# Designing a minibinder against a Brassica RNase H domain

An exposed β-strand poses a chemical problem with two parts. Its backbone amides and carbonyls need hydrogen-bond partners in the right register, while the side chains around it, some greasy and some polar, each need a suitable neighbor. Our target, an RNase H type-1 domain-containing protein from Brassica, offers such a strand, and our binder is a 67-residue miniprotein. Every structure and binding change here is computed, and none is measured in the lab.

Target sequence: MIPPQVQASNNDVNQVLSLGNICLLDGSWTASDRFSGCGWVWMDNREDIQLMGTRNFTRCESALHSEVEALRWAMENMLQHSSCQSFGTDCKELIAMINESQEWPRFATELEKIETLQICFPDFKITHVPRMRNQLPGFFS

Starting binder: QKKEKIKEVIDEFLEDAHELLKKGEYGAIIFKLMELYDFLAENLGEPFEIVIKIKDNGIILRITIIQ

Co-folded model of the target and the binder:
């Protein structure tokens, strides 16, 4: 069962766009004026949804803090319920934070929590997934 | 009264989501989840989380108040 995370085509050109076995993140769940939120959706290799989560906060400091919390919370849930180690986000800053955490001192506490969780994800991947290439309705659409 | 209304909304969500799951309409399930989320945000008065697990064409819903 070899092409695990990409959809095969005649030319393989579309492999980068596969969404199989990935947890998609959204850090801007804004359901009401009183709360900010985040959410995630885990899709298996057939792109069927297996698990979803959404939560709100009473103290969200910024949109970027919501993105980081979405990842942290998704990682906790993947550890409990899934073997998924791939995460997708449309937030390029989140990816930069994971790759270059020393460059983001304002998020040091939050990123330390994620680094601790990463110990449990030996094949951890985080990639940019443009919202328009997702077949699911976006959390804001 | 308020607890009864919340239970009714949750039960309605589960019925609607289950029917949508039978049809494979995951986008519609997410929309219904957003409606449930909005209702709870207006009516619980405290932070909360919702986790939904889809298993064998069934739906397991967990709502937890965050202290």
């Amino acid at each position: 069962m070899i092409p695990p995370q990409v959809q095969a085509s005649n030319n393989d050109v579309n492999q980068v766009l596969s969404l199989g076995n990935i947890c998609l993140l959204d850090g801007s769940w804004t359901a009401s004026d009183r709360f900010s939120g985040c959410g995630w959706v885990w899709m298996d290799n057939r792109e069927d949804i297996q698990l979803m989560g959404t939560r709100n906060f009473t103290r969200c400091e910024s949109a970027l803090h919501s993105e980081v919390e979405a990842l942290r919370w998704a990682m906790e849930n993947m550890l409990q319920h899934s073997s998924c180690q791939s995460f997708g986000t449309d937030c390029k800053e989140l990816i930069a934070m994971i790759n270059e955490s020393q460059e983001w001192p304002r998020f040091a506490t939050e990123l330390e929590k994620i680094e601790t969780l990463q110990i449990c994800f030996p094949d951890f991947k985080i990639t940019h997934v443009p919202r328009m290439r997702n077949q699911l309705p976006g959390f804001f659409s | 009264q308020k607890k009864e209304k919340i239970k009714e909304v949750i039960d309605e969500f589960l019925e609607d989501a289950h029917e949508l799951l039978k049809k494979g309409e995951y986008g519609a399930i997410i929309f219904k989840l957003m409606e449930l989320y909005d209702f709870l945000a207006e009516n619980l008065g405290e932070p909360f989380e919702i986790v939904i697990k889809i298993k064998d064409n069934g739906i397991i819903l967990r709502i937890t108040i965050i202290q």

The binder's first strand pairs with the target's, joining binder F48, I50, I52 and I54 to target N56, T54, M52 and Q50, respectively. Its second helix lies alongside, presenting Y26, I30, L33, M34 and Y37. Below, residues belong to the binder unless marked as the target's. Each variant is built on, and compared with, the template, meaning the best design so far.

## Y26→L, G27→Q and F48→M

The predicted outcome for Y26→L, G27→Q and F48→M is a large loss in binding. Y26 rests against target D48 and I49, whereas neither L26 nor Q27 finds a lasting partner. M48 keeps the backbone hydrogen bonds to target N56 but not the ring's packing there. Removing two aromatic surfaces may be the cost, though the mutations cannot be separated. The starting design remains the template.

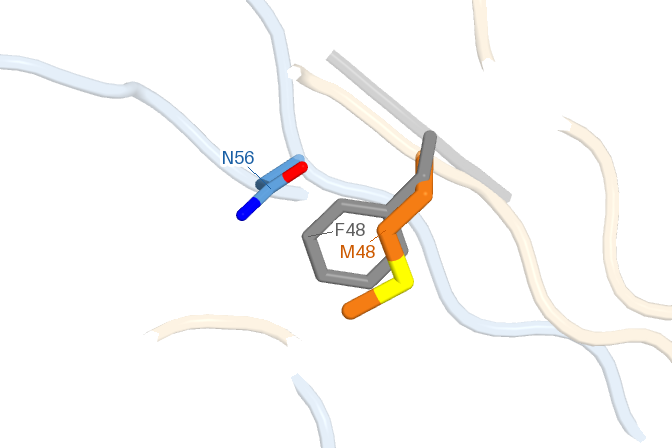
F48→M beside target N56, with the old side chain gray, the new one orange and target residues blue, as in all close-ups. Only one of the repeated predictions is pictured each time, with dashes for its possible hydrogen bonds; the text counts only contacts that most of the models share.

## D38→E, I50→V and I66→L

With D38→E, I50→V and I66→L, the complex is predicted to be looser. Position 38 makes no persistent contact either way, and L66 meets target R55 as I66 does. Valine, one carbon shorter than isoleucine, keeps the backbone bond to target T54 but no longer packs against it. Y26 also loses its contacts, so the damage may extend beyond the strand.

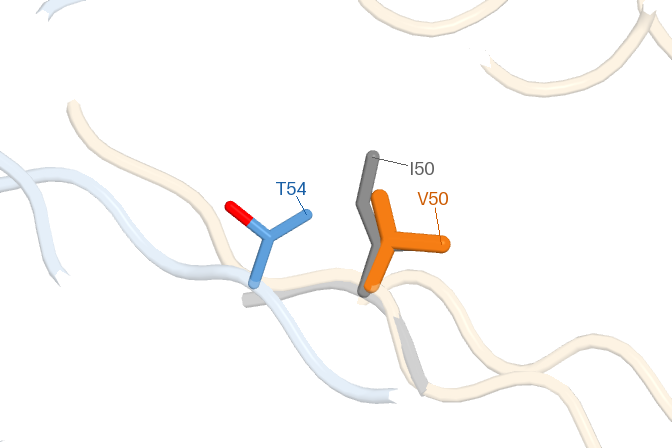
I50→V beside target T54.

## P47→E, E49→S and I50→S

If P47→E, E49→S and I50→S are tested together, the variant is expected to fall far behind the template. E47 gives up proline's contact with target F35 and hydrogen-bonds to the backbone of target T58. S49 cannot keep glutamate's salt bridge to target R55, and S50 loses the packing on target T54. Two small polar residues may also weaken the strand, but this variant alone cannot assign blame.

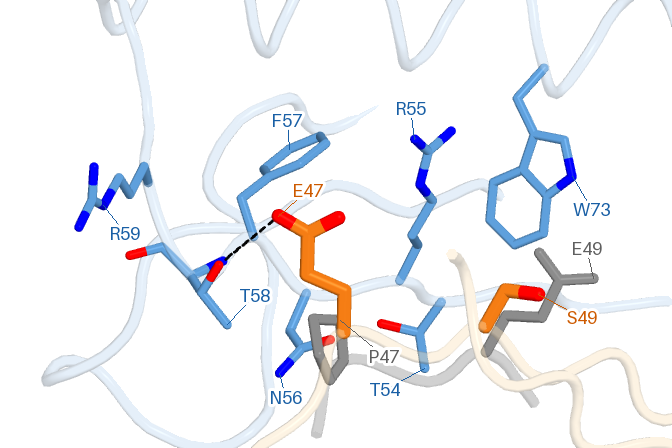
P47→E and E49→S near target R55, F57, T58 and W73.

## L33→F

Per the model, L33→F moves binding downward. Phenylalanine touches target M52 and T54, just as leucine does. Farther along the helix, however, Y26 loses target D48 and I49, and I30 loses target L136. The larger ring plausibly shifts the helix away from those partners.

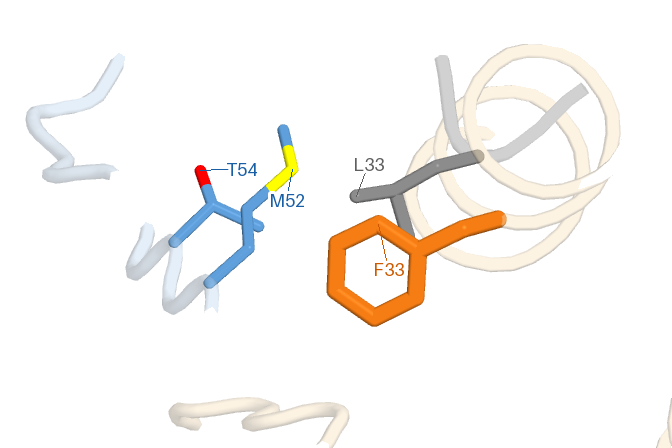
L33→F against target M52 and T54.

## I50→L

Note that I50→L weakens predicted affinity. Leucine retains both the backbone bond and the packing with target T54. Nearby, L33 loses that same threonine, while Y37 gains a hydrogen bond to the backbone of target N56. Isoleucine branches at its β-carbon, which suits strands, and moving the branch may disturb the fit between strand and helix.

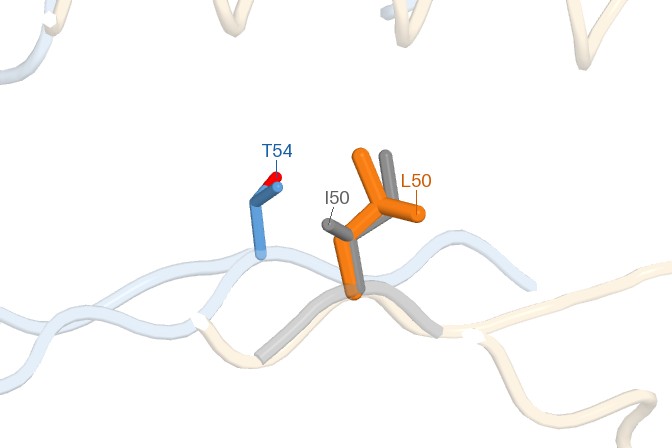
I50→L beside target T54.

## L33→N, V51→A and I54→V

The prediction places L33→N, V51→A and I54→V far below the template. The model cannot dock this variant reliably, so we have no new contacts to read. The original residues pack on target M52 and T54 (L33), W73 (V51), and I49 and Q50 (I54). Removing nonpolar surface at all three places is a plausible cause.

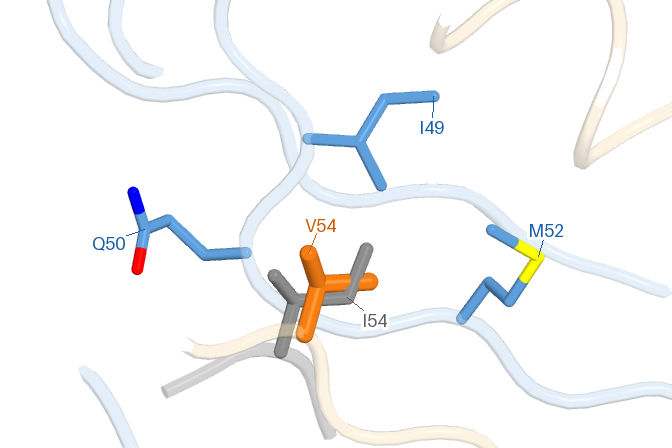
I54→V near target I49, Q50 and M52.

## M34→I, E49→L and I50→H

For M34→I, E49→L and I50→H, the computed outcome is a large loss. Again the binder's placement is uncertain. In the template, M34 meets target W29, E49 pairs with target R55, and I50 covers target T54. Leucine cannot form a salt bridge, and histidine brings a polar ring to a nonpolar position, but these explanations remain conjecture.

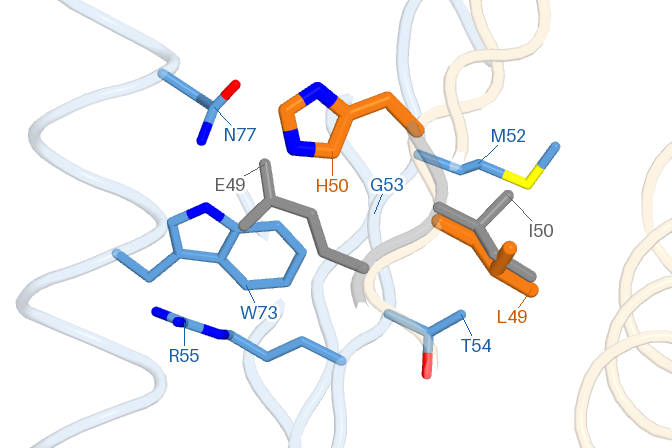
I50→H and E49→L, laid onto the earlier design's pose, near target T54, R55 and W73.

## L33→F, E49→Y and I52→Y

The complex bearing L33→F, E49→Y and I52→Y is likely looser, according to the prediction. Y52 extends its reach from target M52 to G53 and T54, hydrogen-bonding to the latter, while F33 and I50 both lose their packing on target T54. Y49 still lies against target R55 and W73 but forms no salt bridge. The rings may crowd out existing contacts. Since L33→F is unfavorable alone, the tyrosines' own effects remain unknown.

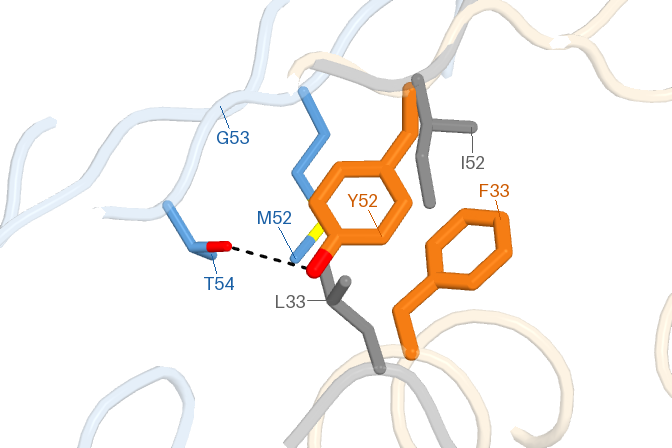
I52→Y and L33→F around target M52, G53 and T54.

## I50→T

If tested, I50→T is expected to come out far behind the template. Threonine keeps the backbone pairing and replaces the packing on target T54 with a hydrogen bond. L33 loses that residue too, and Y26 loses its partners. Threonine is β-branched, so branching alone is insufficient. Together with the leucine result, this suggests that position 50 needs both isoleucine's shape and its nonpolar bulk.

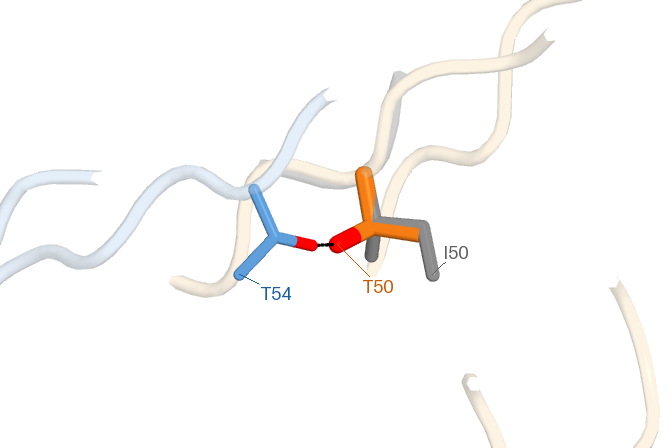
I50→T beside target T54.

## M34→Q, E46→P and E49→D

Modelled binding moves downward after M34→Q, E46→P and E49→D. Q34 meets target F139 in place of target W29, and P46 turns a glancing contact with target F35 into packing. D49 preserves the salt bridge to target R55, although Y37 loses its contact with that arginine. Keeping the charge at 49 is not enough to rescue this combination.

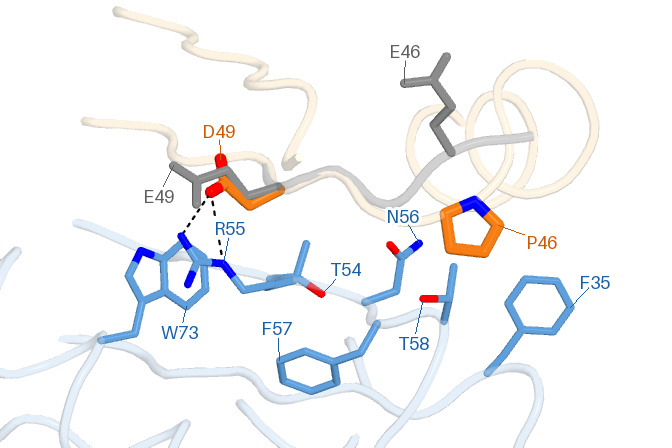
E49→D and E46→P near target F35, R55 and W73.

## M34→L, Y37→L and E49→T

Note that M34→L, Y37→L and E49→T sharply weaken predicted affinity. No trustworthy bound arrangement emerges. In the template, Y37 spans target W29, A31, T54, R55 and N56, a surface that leucine is unlikely to cover. T49 also removes the charge facing target R55, and L34 changes the shape offered to target W29. Any of these could contribute.

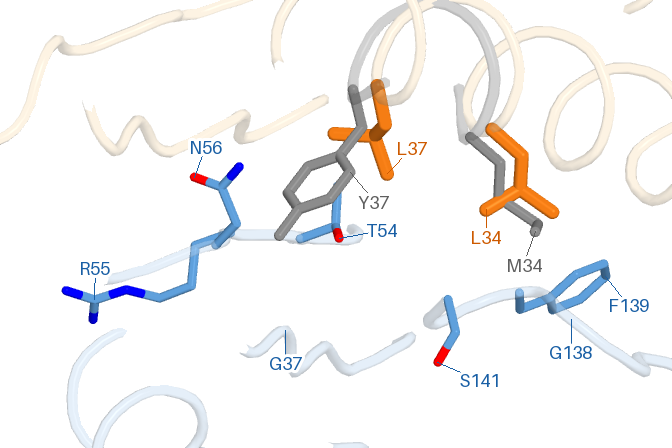
Y37→L and M34→L near target T54, R55, N56 and F139.

## A41→Q, I52→L and K53→R

The prediction places A41→Q, I52→L and K53→R above the template. Alanine only grazes target F35 and N56, whereas the longer glutamine packs on the first and hydrogen-bonds to the second. L52 keeps its pairing and packing with target M52, and R53 stays against target L51. P47 loses target T58, and V51 loses target W73. Q41 offers the most visible explanation, but no variant isolates it. All three mutations enter the new template.

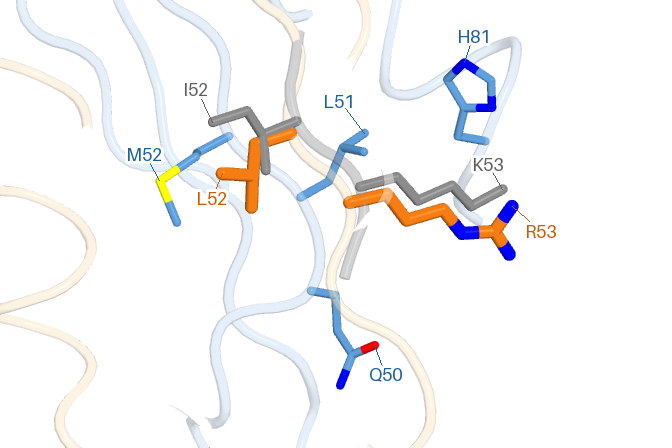
I52→L and K53→R near target L51 and M52.

## G27→N

The predicted outcome for G27→N is a wash. Glycine merely brushes target P137, while asparagine packs against it and hydrogen-bonds to the backbone of target Q135. A peripheral hydrogen bond may only repay the cost of displacing water. The template keeps G27.

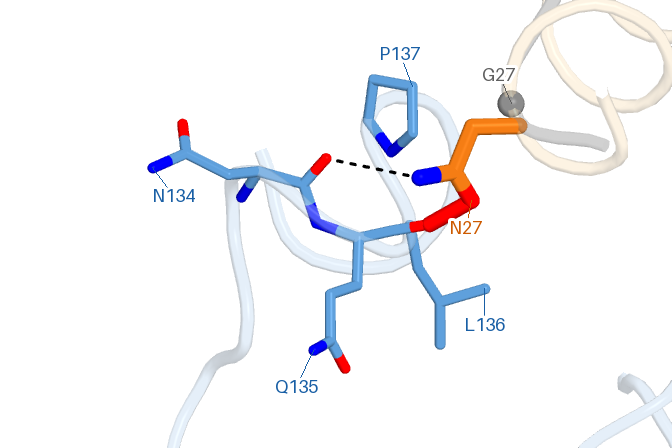
G27→N beside target Q135 and P137.

## F48→Y

With F48→Y, the modelled complex is likely much looser. Tyrosine keeps all of phenylalanine's contacts with target N56, but Q41 loses its hydrogen bond to that residue. Meanwhile, E49 recovers a salt bridge to target R55 that the current template lacks, and V51 regains target W73. The added hydroxyl may be poorly accommodated, though the contacts do not explain so large a drop.

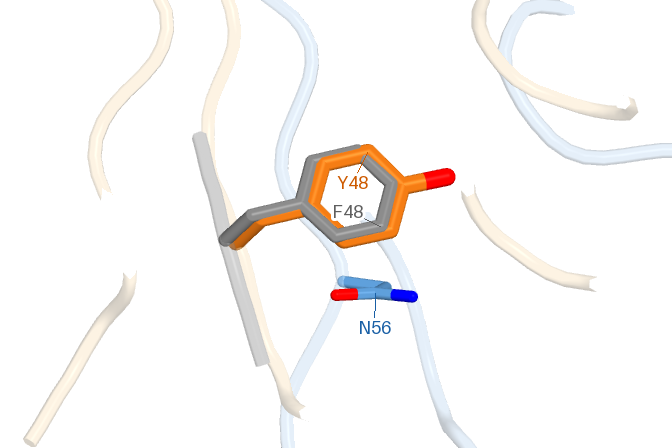
F48→Y beside target N56.

## P47→E

If P47→E is tested alone, it is expected to come out ahead of the template. Proline packs on target F35 and F57. Glutamate gives up the former and keeps the latter, adds a salt bridge to target R55, and packs on target T58, hydrogen-bonding to both its backbone and its side chain. A carboxylate appears well suited to this cationic, polar patch. The earlier loss involving P47→E therefore probably reflects the accompanying serines, although the template differs too. E47 is carried forward.

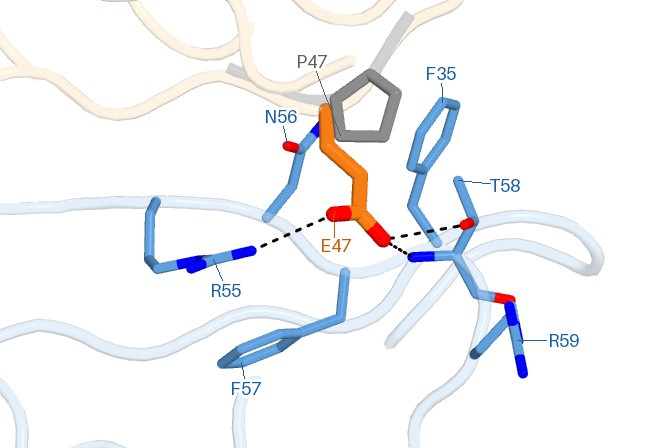
P47→E among target F35, R55, F57 and T58.

## F31→E, Y37→F and G45→D

Per the model, F31→E, Y37→F and G45→D move binding neither up nor down. E31 packs on target P137, which F31 hardly reaches, and D45 forms a salt bridge with target R34. F37 retains target T54, R55 and N56 but loses target W29. Gains and losses may cancel, or each may be small. The template is unchanged.

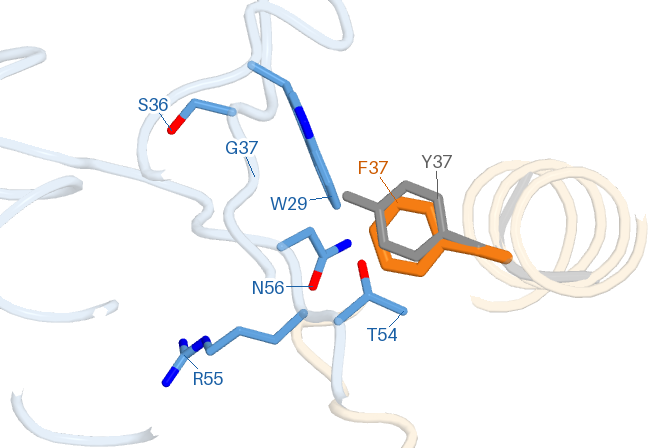
Y37→F near target W29, T54, R55 and N56.

## What this target asks of a binder

The best design carries A41→Q, P47→E, I52→L and K53→R. It is predicted to bind far better than the starting design, and its interface is modelled with confidence.

Final binder: QKKEKIKEVIDEFLEDAHELLKKGEYGAIIFKLMELYDFLQENLGEEFEIVLRIKDNGIILRITIIQ

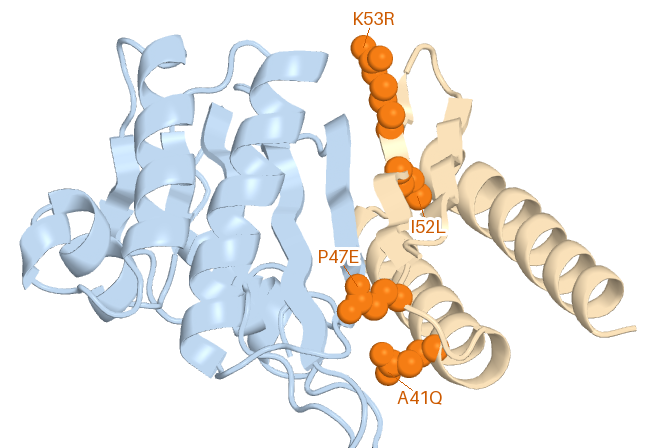
The final complex, with the target pale blue, the binder pale orange and the side chains that differ from the start as orange spheres.

The predictions favor a strand paired through binder positions 48, 50, 52 and 54, with nonpolar side chains at each. The clearest preferences are phenylalanine at 48, against target N56, and isoleucine at 50, against target T54. Leucine at 52 and arginine at 53 suit target M52 and L51 in the combination tried.

On the helix, the favored design keeps Y26, I30, L33 and M34 over the target's nonpolar I49, M52, F139 and W29, with an aromatic ring at 37 across target T54 to N56. Polar additions look most useful at one end of the paired strands: glutamate at 47 for target R55 and T58, and probably glutamine at 41 for target N56. E49 is worth keeping against target W73, although it is only ever replaced alongside other mutations.

The predictions argue against a larger ring at 33, a hydroxyl on the ring at 48, and smaller, polar or differently branched residues at 50. They also warn against trading away existing packing for a new hydrogen bond.